The target is phosphopantetheine adenylyltransferase from Methanocorpusculum sp.

Target sequence: MRVIVGGTFDLLHAGHKALLSCAFEKAGEGGAVYIGLSADSFANRKSHPVHPYAERRAKLIRWIESAGFSASHSYTIEPLYGQYGEALSAEFDALVVSFETYPAGERINEMRKAAGRSPVELVRVPCVTAEDGKAVSTTRIYEGEVTQSGAVLR

Starting minibinder sequence: SELSDEDKEDMTIELKSEFRAAIKAAKGNPERRKRVKEVIREIFKENGLDISEEELEELFKEVD

The two are predicted to dock like this:
């Protein structure tokens, strides 16, 4: 299958890894994953600075390779300049979303239907929780509350 | 939380760019163009952005 997933993927944490693992699993053996990685212009709207695109991309590739997904899958990483990206118009079978991005997925399918295209299957991945029962997020990691694995600090 | 005027302008530019393929796919089909316009209006409204009917027509004209 051809699966699309997008994100900023800064400080690649357990929630990001769950989202990406789901995309490769959904694509299946011999499948393809399209990864929209937020360009710096789009990513810099957060309340904290993010690492440059090239650095985020390099770390993402290292993790995907260390996880072994490229043995049975292909993948591409392309810059994402907005909320919807290639999912609005390109031919994908599935889009992987979190609870936070699920409403964007619904809008993608409304636009595809309005334009006379087939919907993509929305695959929802629940948030990964830290040891304190709250979601792991890059904001919490930057603020020193949790580690990338979800361990609570201080 | 609240977006600056600069952030709103940037979002408008990005959304318009993202919609171009959907607008092109509706070319020559008045019913699809009407539905695409409706979804665009809803997306702008949900993001706290404004798009006038004149701006919307301009966007469609640019893609045609």
């Amino acid at each position: 299958m051809r699966v699309i997933v997008g994100g900023t993927f800064d400080l690649l944490h357990a929630g990001h890894k769950a989202l990406l693992s789901c995309a490769f699993e959904k694509a299946g053996e011999g499948g393809a994953v399209y990864i929209g990685l937020s360009a710096d212009s789009f990513a810099n709207r957060k309340s904290h600075p993010v690492h440059p695109y090239a650095e985020r991309r390099a770390k993402l590739i290292r993790w995907i390779e260390s996880a072994g997904f490229s043995a049975s899958h292909s993948y591409t990483i392309e810059p994402l300049y907005g909320q919807y990206g290639e999912a609005l118009s390109a031919e994908f079978d599935a889009l992987v979303v979190s609870f936070e991005t699920y409403p964007a997925g619904e809008r993608i399918n409304e636009m595809r239907k309005a334009a006379g295209r087939s919907p993509v299957e929305l695959v929802r991945v629940p948030c990964v929780t830290a040891e304190d029962g709250k979601a792991v997020s890059t904001t919490r990691i930057y603020e020193g509350e949790v580690t990338q694995s979800g361990a609570v600090l201080r | 939380s609240e977006l600056s005027d600069e952030d709103k302008e940037d979002m408008t530019i990005e959304l318009k760019s993202e919609f171009r393929a959907a607008i092109k796919a509706a070319k020559g089909n008045p019913e699809r163009r009407k539905r695409v316009k409706e979804v665009i209006r809803e997306i702008f409204k949900e993001n706290g952005l404004d798009i006038s009917e004149e701006e919307l027509e301009e966007l469609f004209k640019e893609v045609d």

All structures and changes in binding described here are computed predictions, not measurements.

## Variant 1: A22S

A22, in the binder's first helix, rests against target M111. Replacing it with serine raises predicted affinity, and A22S is carried forward. The serine adds a hydroxyl group with little extra bulk and touches the same methionine, so the contacts do not explain the gain.

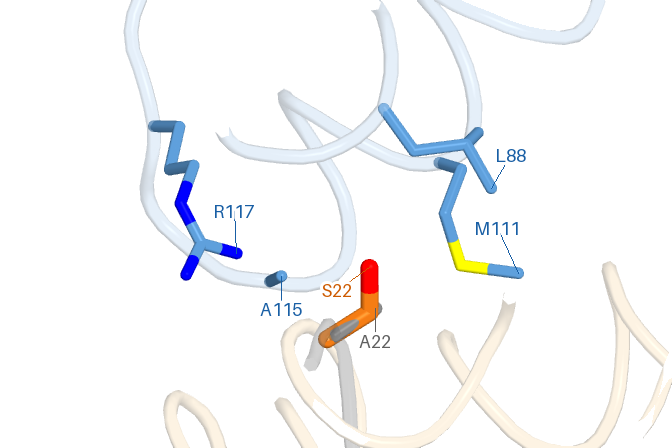
A22S beside target L88, M111, A115 and R117, with the old side chain in gray, the new one in orange and target residues in blue. Here and below, any dashes link polar atoms that lie close in one sampled model; a bond that most other predictions lack is treated as absent in the text.

## Variant 2: D7Q and I43M

Binder D7, in the first helix, touches target R45, while I43, in the second, lies against target Y84 and R107. With both mutated, predicted affinity falls far below that of the best design so far, and the pair is dropped. No reliable binding pose emerges. Flexible methionine may fit less well than branched isoleucine, but the loss of an acid near R45 could also matter.

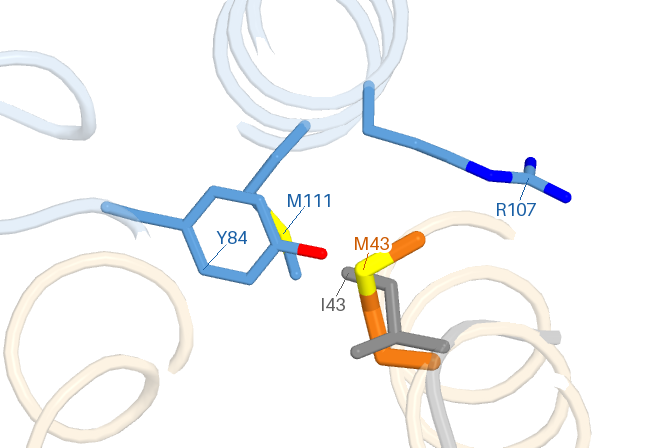
I43M overlaid on the earlier design's pose, with target Y84, R107 and M111.

## Variant 3: I43F and E46W

Aromatic residues replace binder I43, which contacts target Y84 and R107, and binder E46, which forms a salt bridge with that same arginine. Predicted affinity is much lower, and neither mutation is kept. The binder cannot be placed with confidence. Crowding by two large rings and removal of the charge pair are both plausible causes.

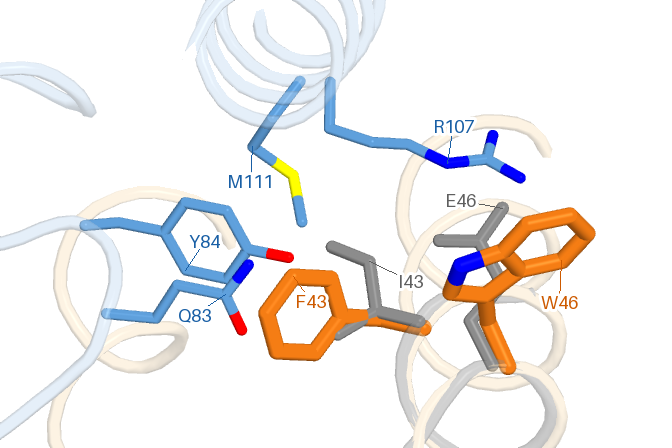
I43F and E46W superimposed on the earlier pose, with target Q83, Y84, R107 and M111.

## Variant 4: I43V

Here binder I43 is mutated alone, taking one carbon from the side chain that meets target Y84 and R107. Predicted affinity falls sharply, so isoleucine stays. The modelled complex is too uncertain to show new contacts. Since valine is also branched and hydrophobic, the result suggests that this site depends on isoleucine's full reach.

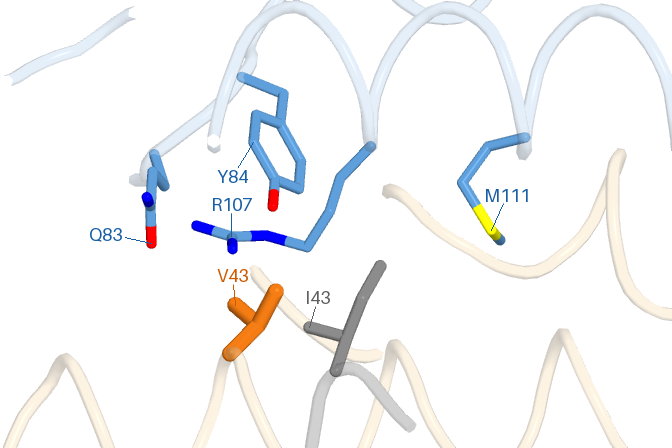
I43V with target Q83, Y84, R107 and M111.

## Variant 5: R32V

R32, in the binder's second helix, lies against G116 in a target loop. Valine in its place gives a far lower predicted affinity and is discarded. There is no dependable pose to inspect. A short side chain may fail to reach the loop, and valine is also generally less suited to a helix than arginine.

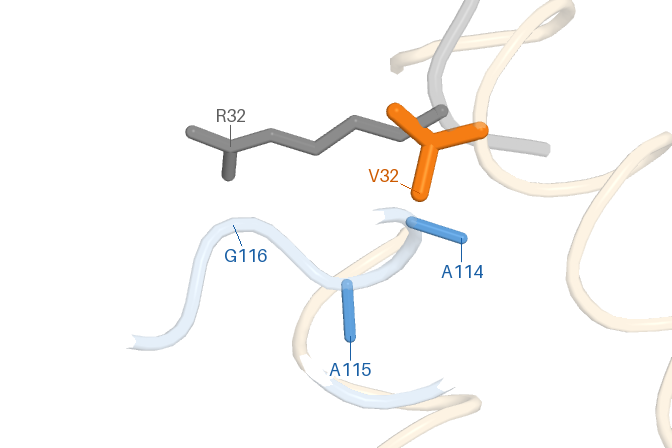
R32V near target A114, A115 and G116.

## Variant 6: E18F and E42T

Binder E18, in the first helix, sits against target G82 and Y84 and hydrogen-bonds to the loop backbone at Q83, Y84 and G85. Binder E42, in the second, forms a salt bridge with target R107, close to the like charge of target E110. When both are mutated, predicted affinity falls steeply, and the glutamates are retained. The binding mode is unresolved. Phenylalanine cannot reproduce the loop hydrogen bonds, nor threonine the salt bridge, and either loss could be responsible.

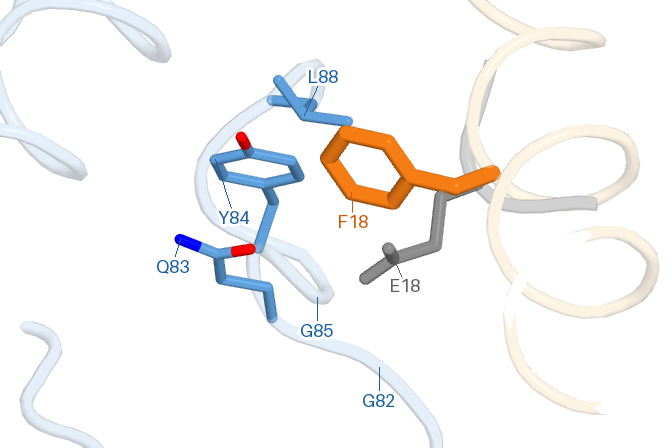
E18F laid onto the earlier pose, with target G82, Q83, Y84, G85 and L88.

## Variant 7: E42Y and N47Q

This variant replaces binder E42, the partner of target R107, and lengthens binder N47, which only grazes target Q83 and Y84. Its predicted affinity is much lower, and it is set aside.

Y42 still lies against R107 but forms no salt bridge, while Q47 gains a hydrogen bond to Q83. Elsewhere, binder E46 settles against R107 and binder D7 loses contact with target R45. The lost charge pair may outweigh the added contacts, although this variant alone cannot separate the two mutations.

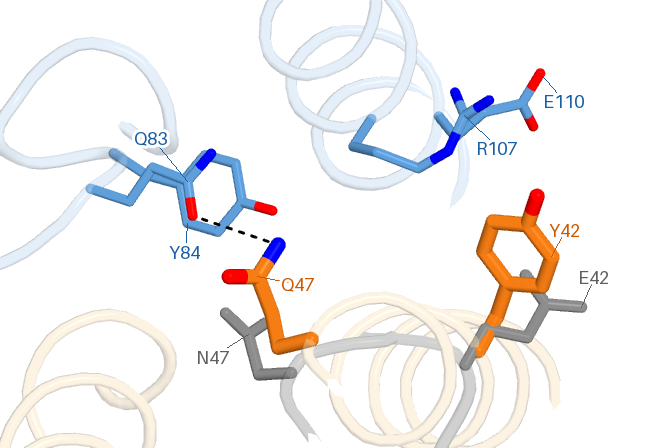
E42Y and N47Q with target Q83, Y84, R107 and E110.

## Variant 8: A21G

In the best design so far, A21 of the first helix makes only marginal contact with target S89 and R117. Removing its methyl group leaves predicted affinity about the same, and the mutation is not adopted. The glycine backbone hydrogen-bonds to R117. That bond may be worth little, or it may be offset by glycine's tendency to loosen a helix.

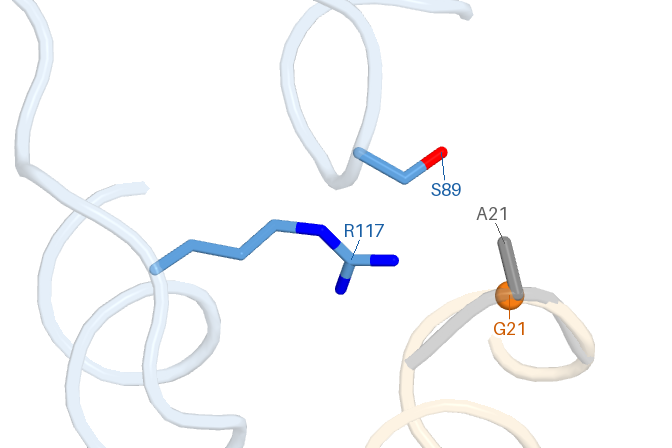
A21G beside target S89 and R117.

## Variant 9: L15A

Binder L15, which meets target Y84 from the first helix, is trimmed to alanine. Predicted affinity falls, and leucine is kept. A15 has no persistent contact with the target. Binder I40 gains a contact with target M111, but binder D7 and R32 lose theirs with target R45 and G116, respectively. Hydrophobic bulk against the tyrosine probably helps to seat the whole binder.

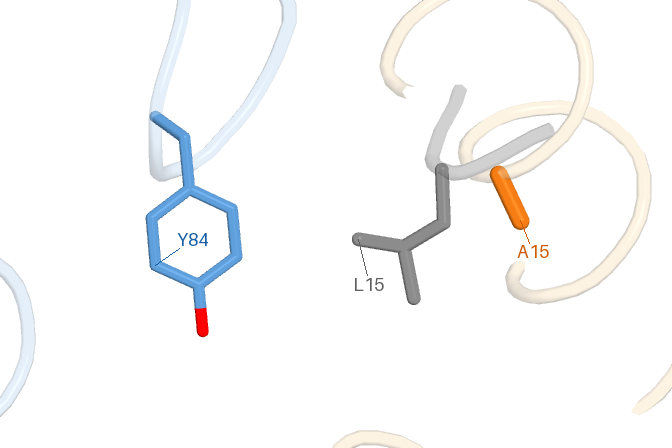
L15A next to target Y84.

## Variant 10: D7Y and E18L

Tyrosine replaces binder D7, which touches target R45, and leucine replaces binder E18, which hydrogen-bonds to the target backbone from Q83 to G85. The result is a large fall in predicted affinity, and both mutations are discarded. No trustworthy pose is obtained. Like phenylalanine, leucine lacks a carboxylate to accept hydrogen bonds from backbone amides. This is a likely explanation, though neither replacement of E18 is tested alone.

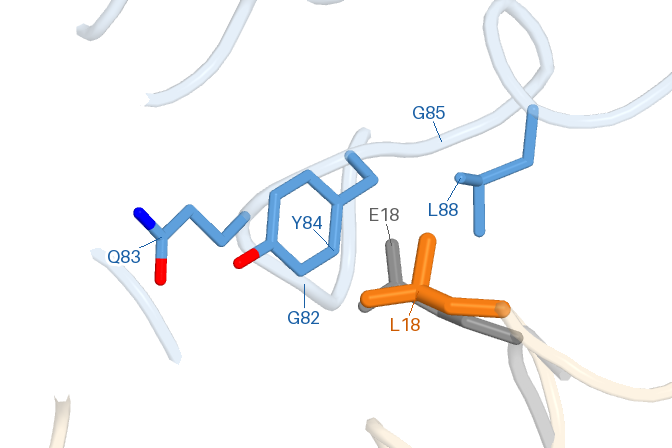
E18L overlaid on the earlier pose, with target G82, Q83, Y84, G85 and L88.

## Variant 11: V39D and E42N

Both mutations lie in the binder's second helix, where V39 rests on target E110 and M111 and E42 pairs with target R107. Predicted affinity is far lower, so the variant goes no further. Its position on the target is uncertain. Aspartate would put a negative charge beside E110 and the nonpolar M111, and asparagine would give up the salt bridge, so both may contribute.

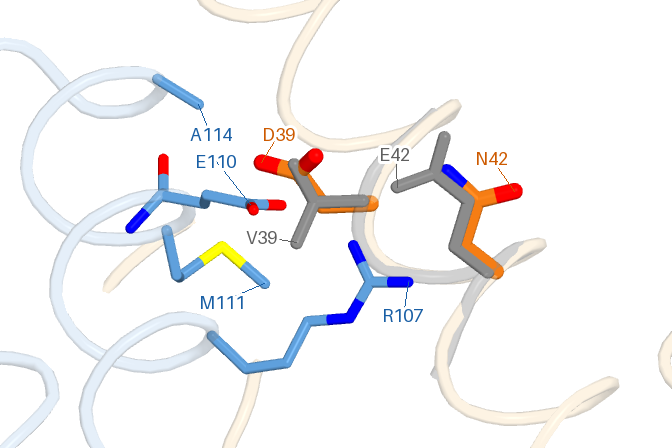
V39D and E42N superimposed on the earlier pose, with target R107, E110, M111 and A114.

## Variant 12: L15F

Binder L15, in contact with target Y84, now becomes phenylalanine. Predicted affinity is essentially unchanged, and leucine remains. The new ring also lies against Y84. Taken with L15A, this suggests that the position needs a sizeable hydrophobic group but gains nothing from an aromatic one.

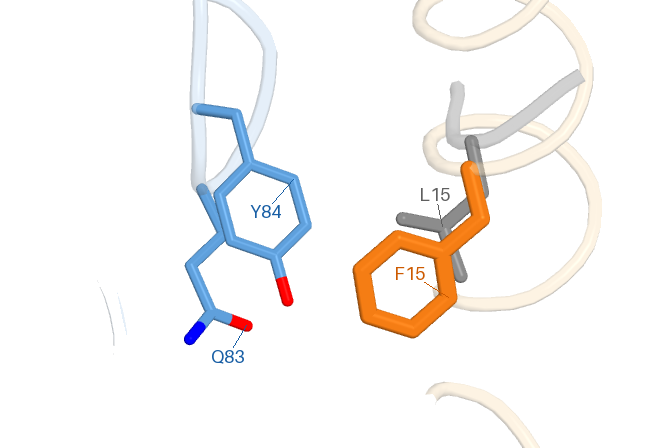
L15F with target Q83 and Y84.

## Variant 13: N47Q

Binder N47, at the edge of contact with target Q83 and Y84, is this time mutated on its own. Predicted affinity holds about level, and the mutation is not carried forward. Q47 again hydrogen-bonds to Q83, perhaps merely replacing bonds to water. Its neutrality here points to E42Y as the main cause of the loss in variant 7.

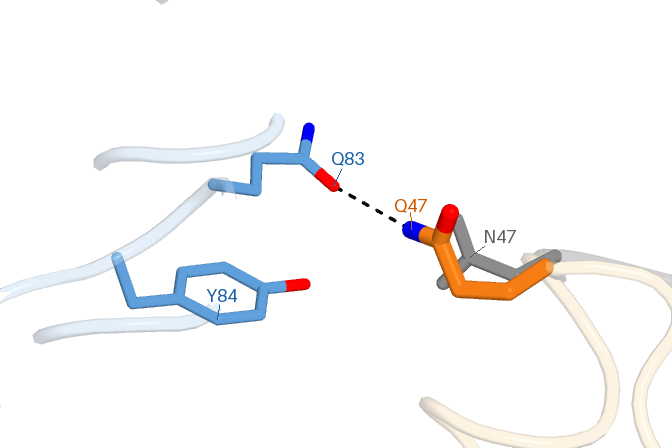
N47Q beside target Q83 and Y84.

## Variant 14: E46Q

Binder E46 forms a salt bridge with target R107, and glutamine preserves its shape while removing its charge. Predicted affinity falls by a wide margin, and the mutation is rejected. Although the complex cannot be modelled confidently, so conservative a change suggests that the negative charge itself is important opposite R107.

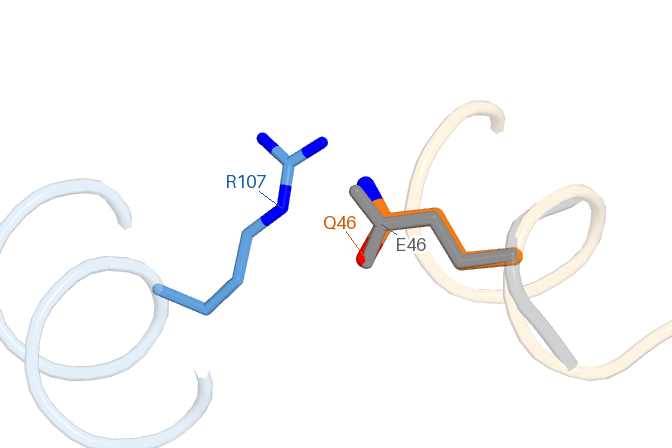
E46Q laid onto the earlier pose, with target R107.

## Variant 15: S22Q

The serine introduced at binder position 22, which touches target M111, is extended to glutamine. Predicted affinity is much lower, so serine stays. Q22 nevertheless contacts target L88, M111 and A115, and hydrogen-bonds to the L88 backbone and to target R117. Fitting a long polar side chain among these largely nonpolar residues may cost more, through crowding or lost hydration, than the contacts return.

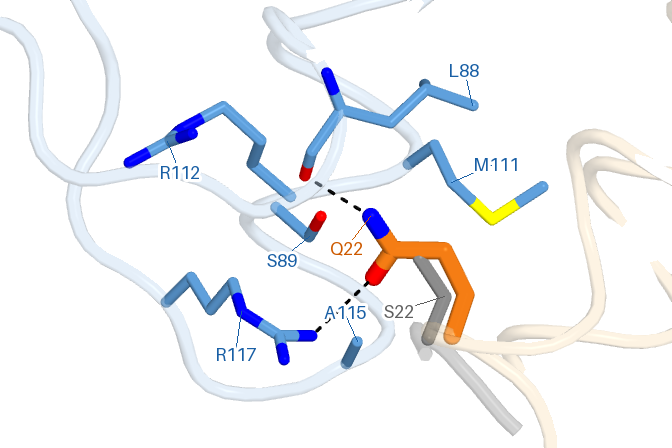
S22Q among target L88, S89, M111, R112, A115 and R117.

## Variant 16: R35K and E46D

Two residues of the binder's second helix are shortened without changing charge: R35, which lies against target A114, and E46, which pairs with target R107. Predicted affinity rises, and both mutations join A22S in the best design so far.

K35 keeps the contact with A114, and D46 keeps the salt bridge, consistent with the need for charge inferred from E46Q. Smaller side chains may give up less freedom on binding, but their contacts show no clear reason for the gain, and neither mutation can be credited alone.

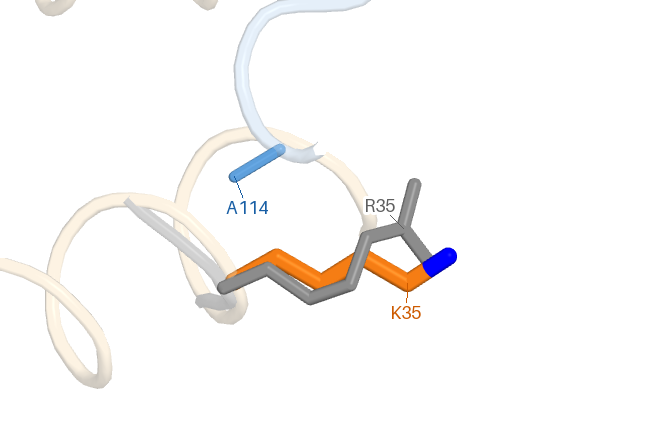
R35K next to target A114.

## Variant 17: A21E and E42D

In the updated binder, A21 hydrogen-bonds through its backbone to target R117, and E42 still pairs with target R107. Mutating both makes little difference to predicted affinity, and neither change is adopted. E21 retains the backbone bond and adds contact with target S89. D42 retains the salt bridge but sits near the like charge of target E110. The main interactions appear to survive, though small opposing effects could be cancelling.

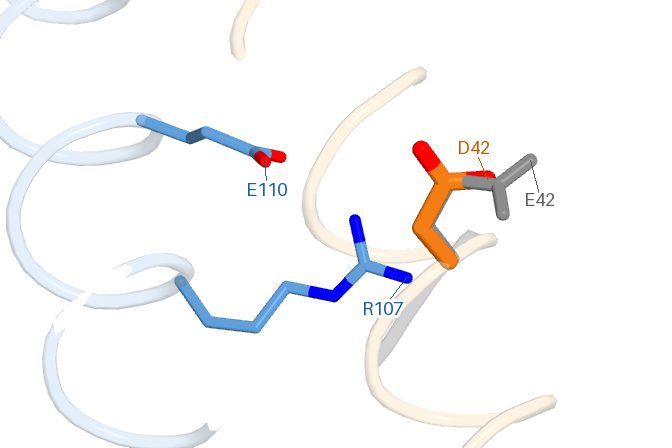
E42D with target R107 and E110.

## Variant 18: E14R and A21V

In the binder's first helix, E14R reverses the charge of a residue salt-bridged to target R45, and A21V enlarges the residue whose backbone bonds to target R117. Predicted affinity is lower, and the pair is not kept.

R14 hydrogen-bonds to the backbone of target S41 and Y81 and touches target F42, but it brings a positive charge close to R45. V21 contacts target S89 and lacks the bond to R117, while binder F19 loses contact with target L88. Trading attraction for repulsion is a plausible cause, but the losses around position 21 may share the responsibility.

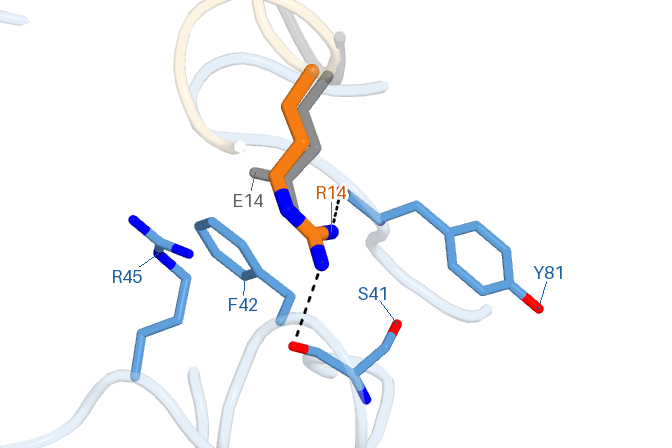
E14R among target S41, F42, R45 and Y81.

## Variant 19: M11L

Binder M11, in the first helix, only brushes target R45. With leucine there, predicted affinity stays about the same, and methionine is retained. L11 makes no lasting contact with the target, which suggests that this position contributes little to the interface.

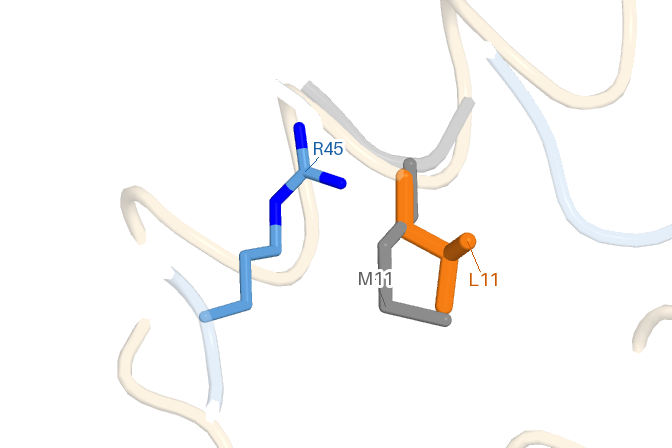
M11L near target R45.

## The final design and the target's preferences

The best design overall is variant 16, carrying A22S, R35K and E46D. Its predicted affinity is much higher than that of the starting design, and its interface is modelled with confidence.

Final sequence: SELSDEDKEDMTIELKSEFRASIKAAKGNPERRKKVKEVIREIFKDNGLDISEEELEELFKEVD

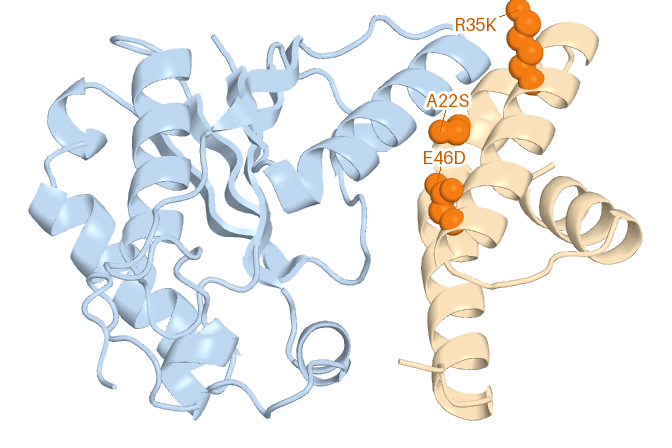
The final complex, with the target in pale blue, the binder in pale orange and side chains that differ from the start as orange spheres.

The predictions favor two binder helices that cover target Y84 and M111 with well-fitted hydrophobic side chains. Binder position 15 accepts leucine or phenylalanine, whereas position 43 prefers isoleucine even to valine. Binder F19, V36 and V39 complete the contact around M111, although none is tested alone. Position 22 does best with a small residue, particularly serine, and arginine is preferred to valine at position 32, beside target G116. Lysine at position 35 is favored in combination with D46.

Around this core, the predictions favor acidic binder residues: glutamate or aspartate at positions 42 and 46 facing target R107 and, on the less direct evidence of paired mutations, E18 against the target's Q83 to G85 backbone and E14 opposite target R45. They disfavor neutralizing or reversing these charges, shrinking the side chains on Y84, placing glutamine at position 22 and, probably, putting an acid at position 39. The mutations tried alone at peripheral positions 11, 21 and 47 offer no predicted gain, even when they add a hydrogen bond.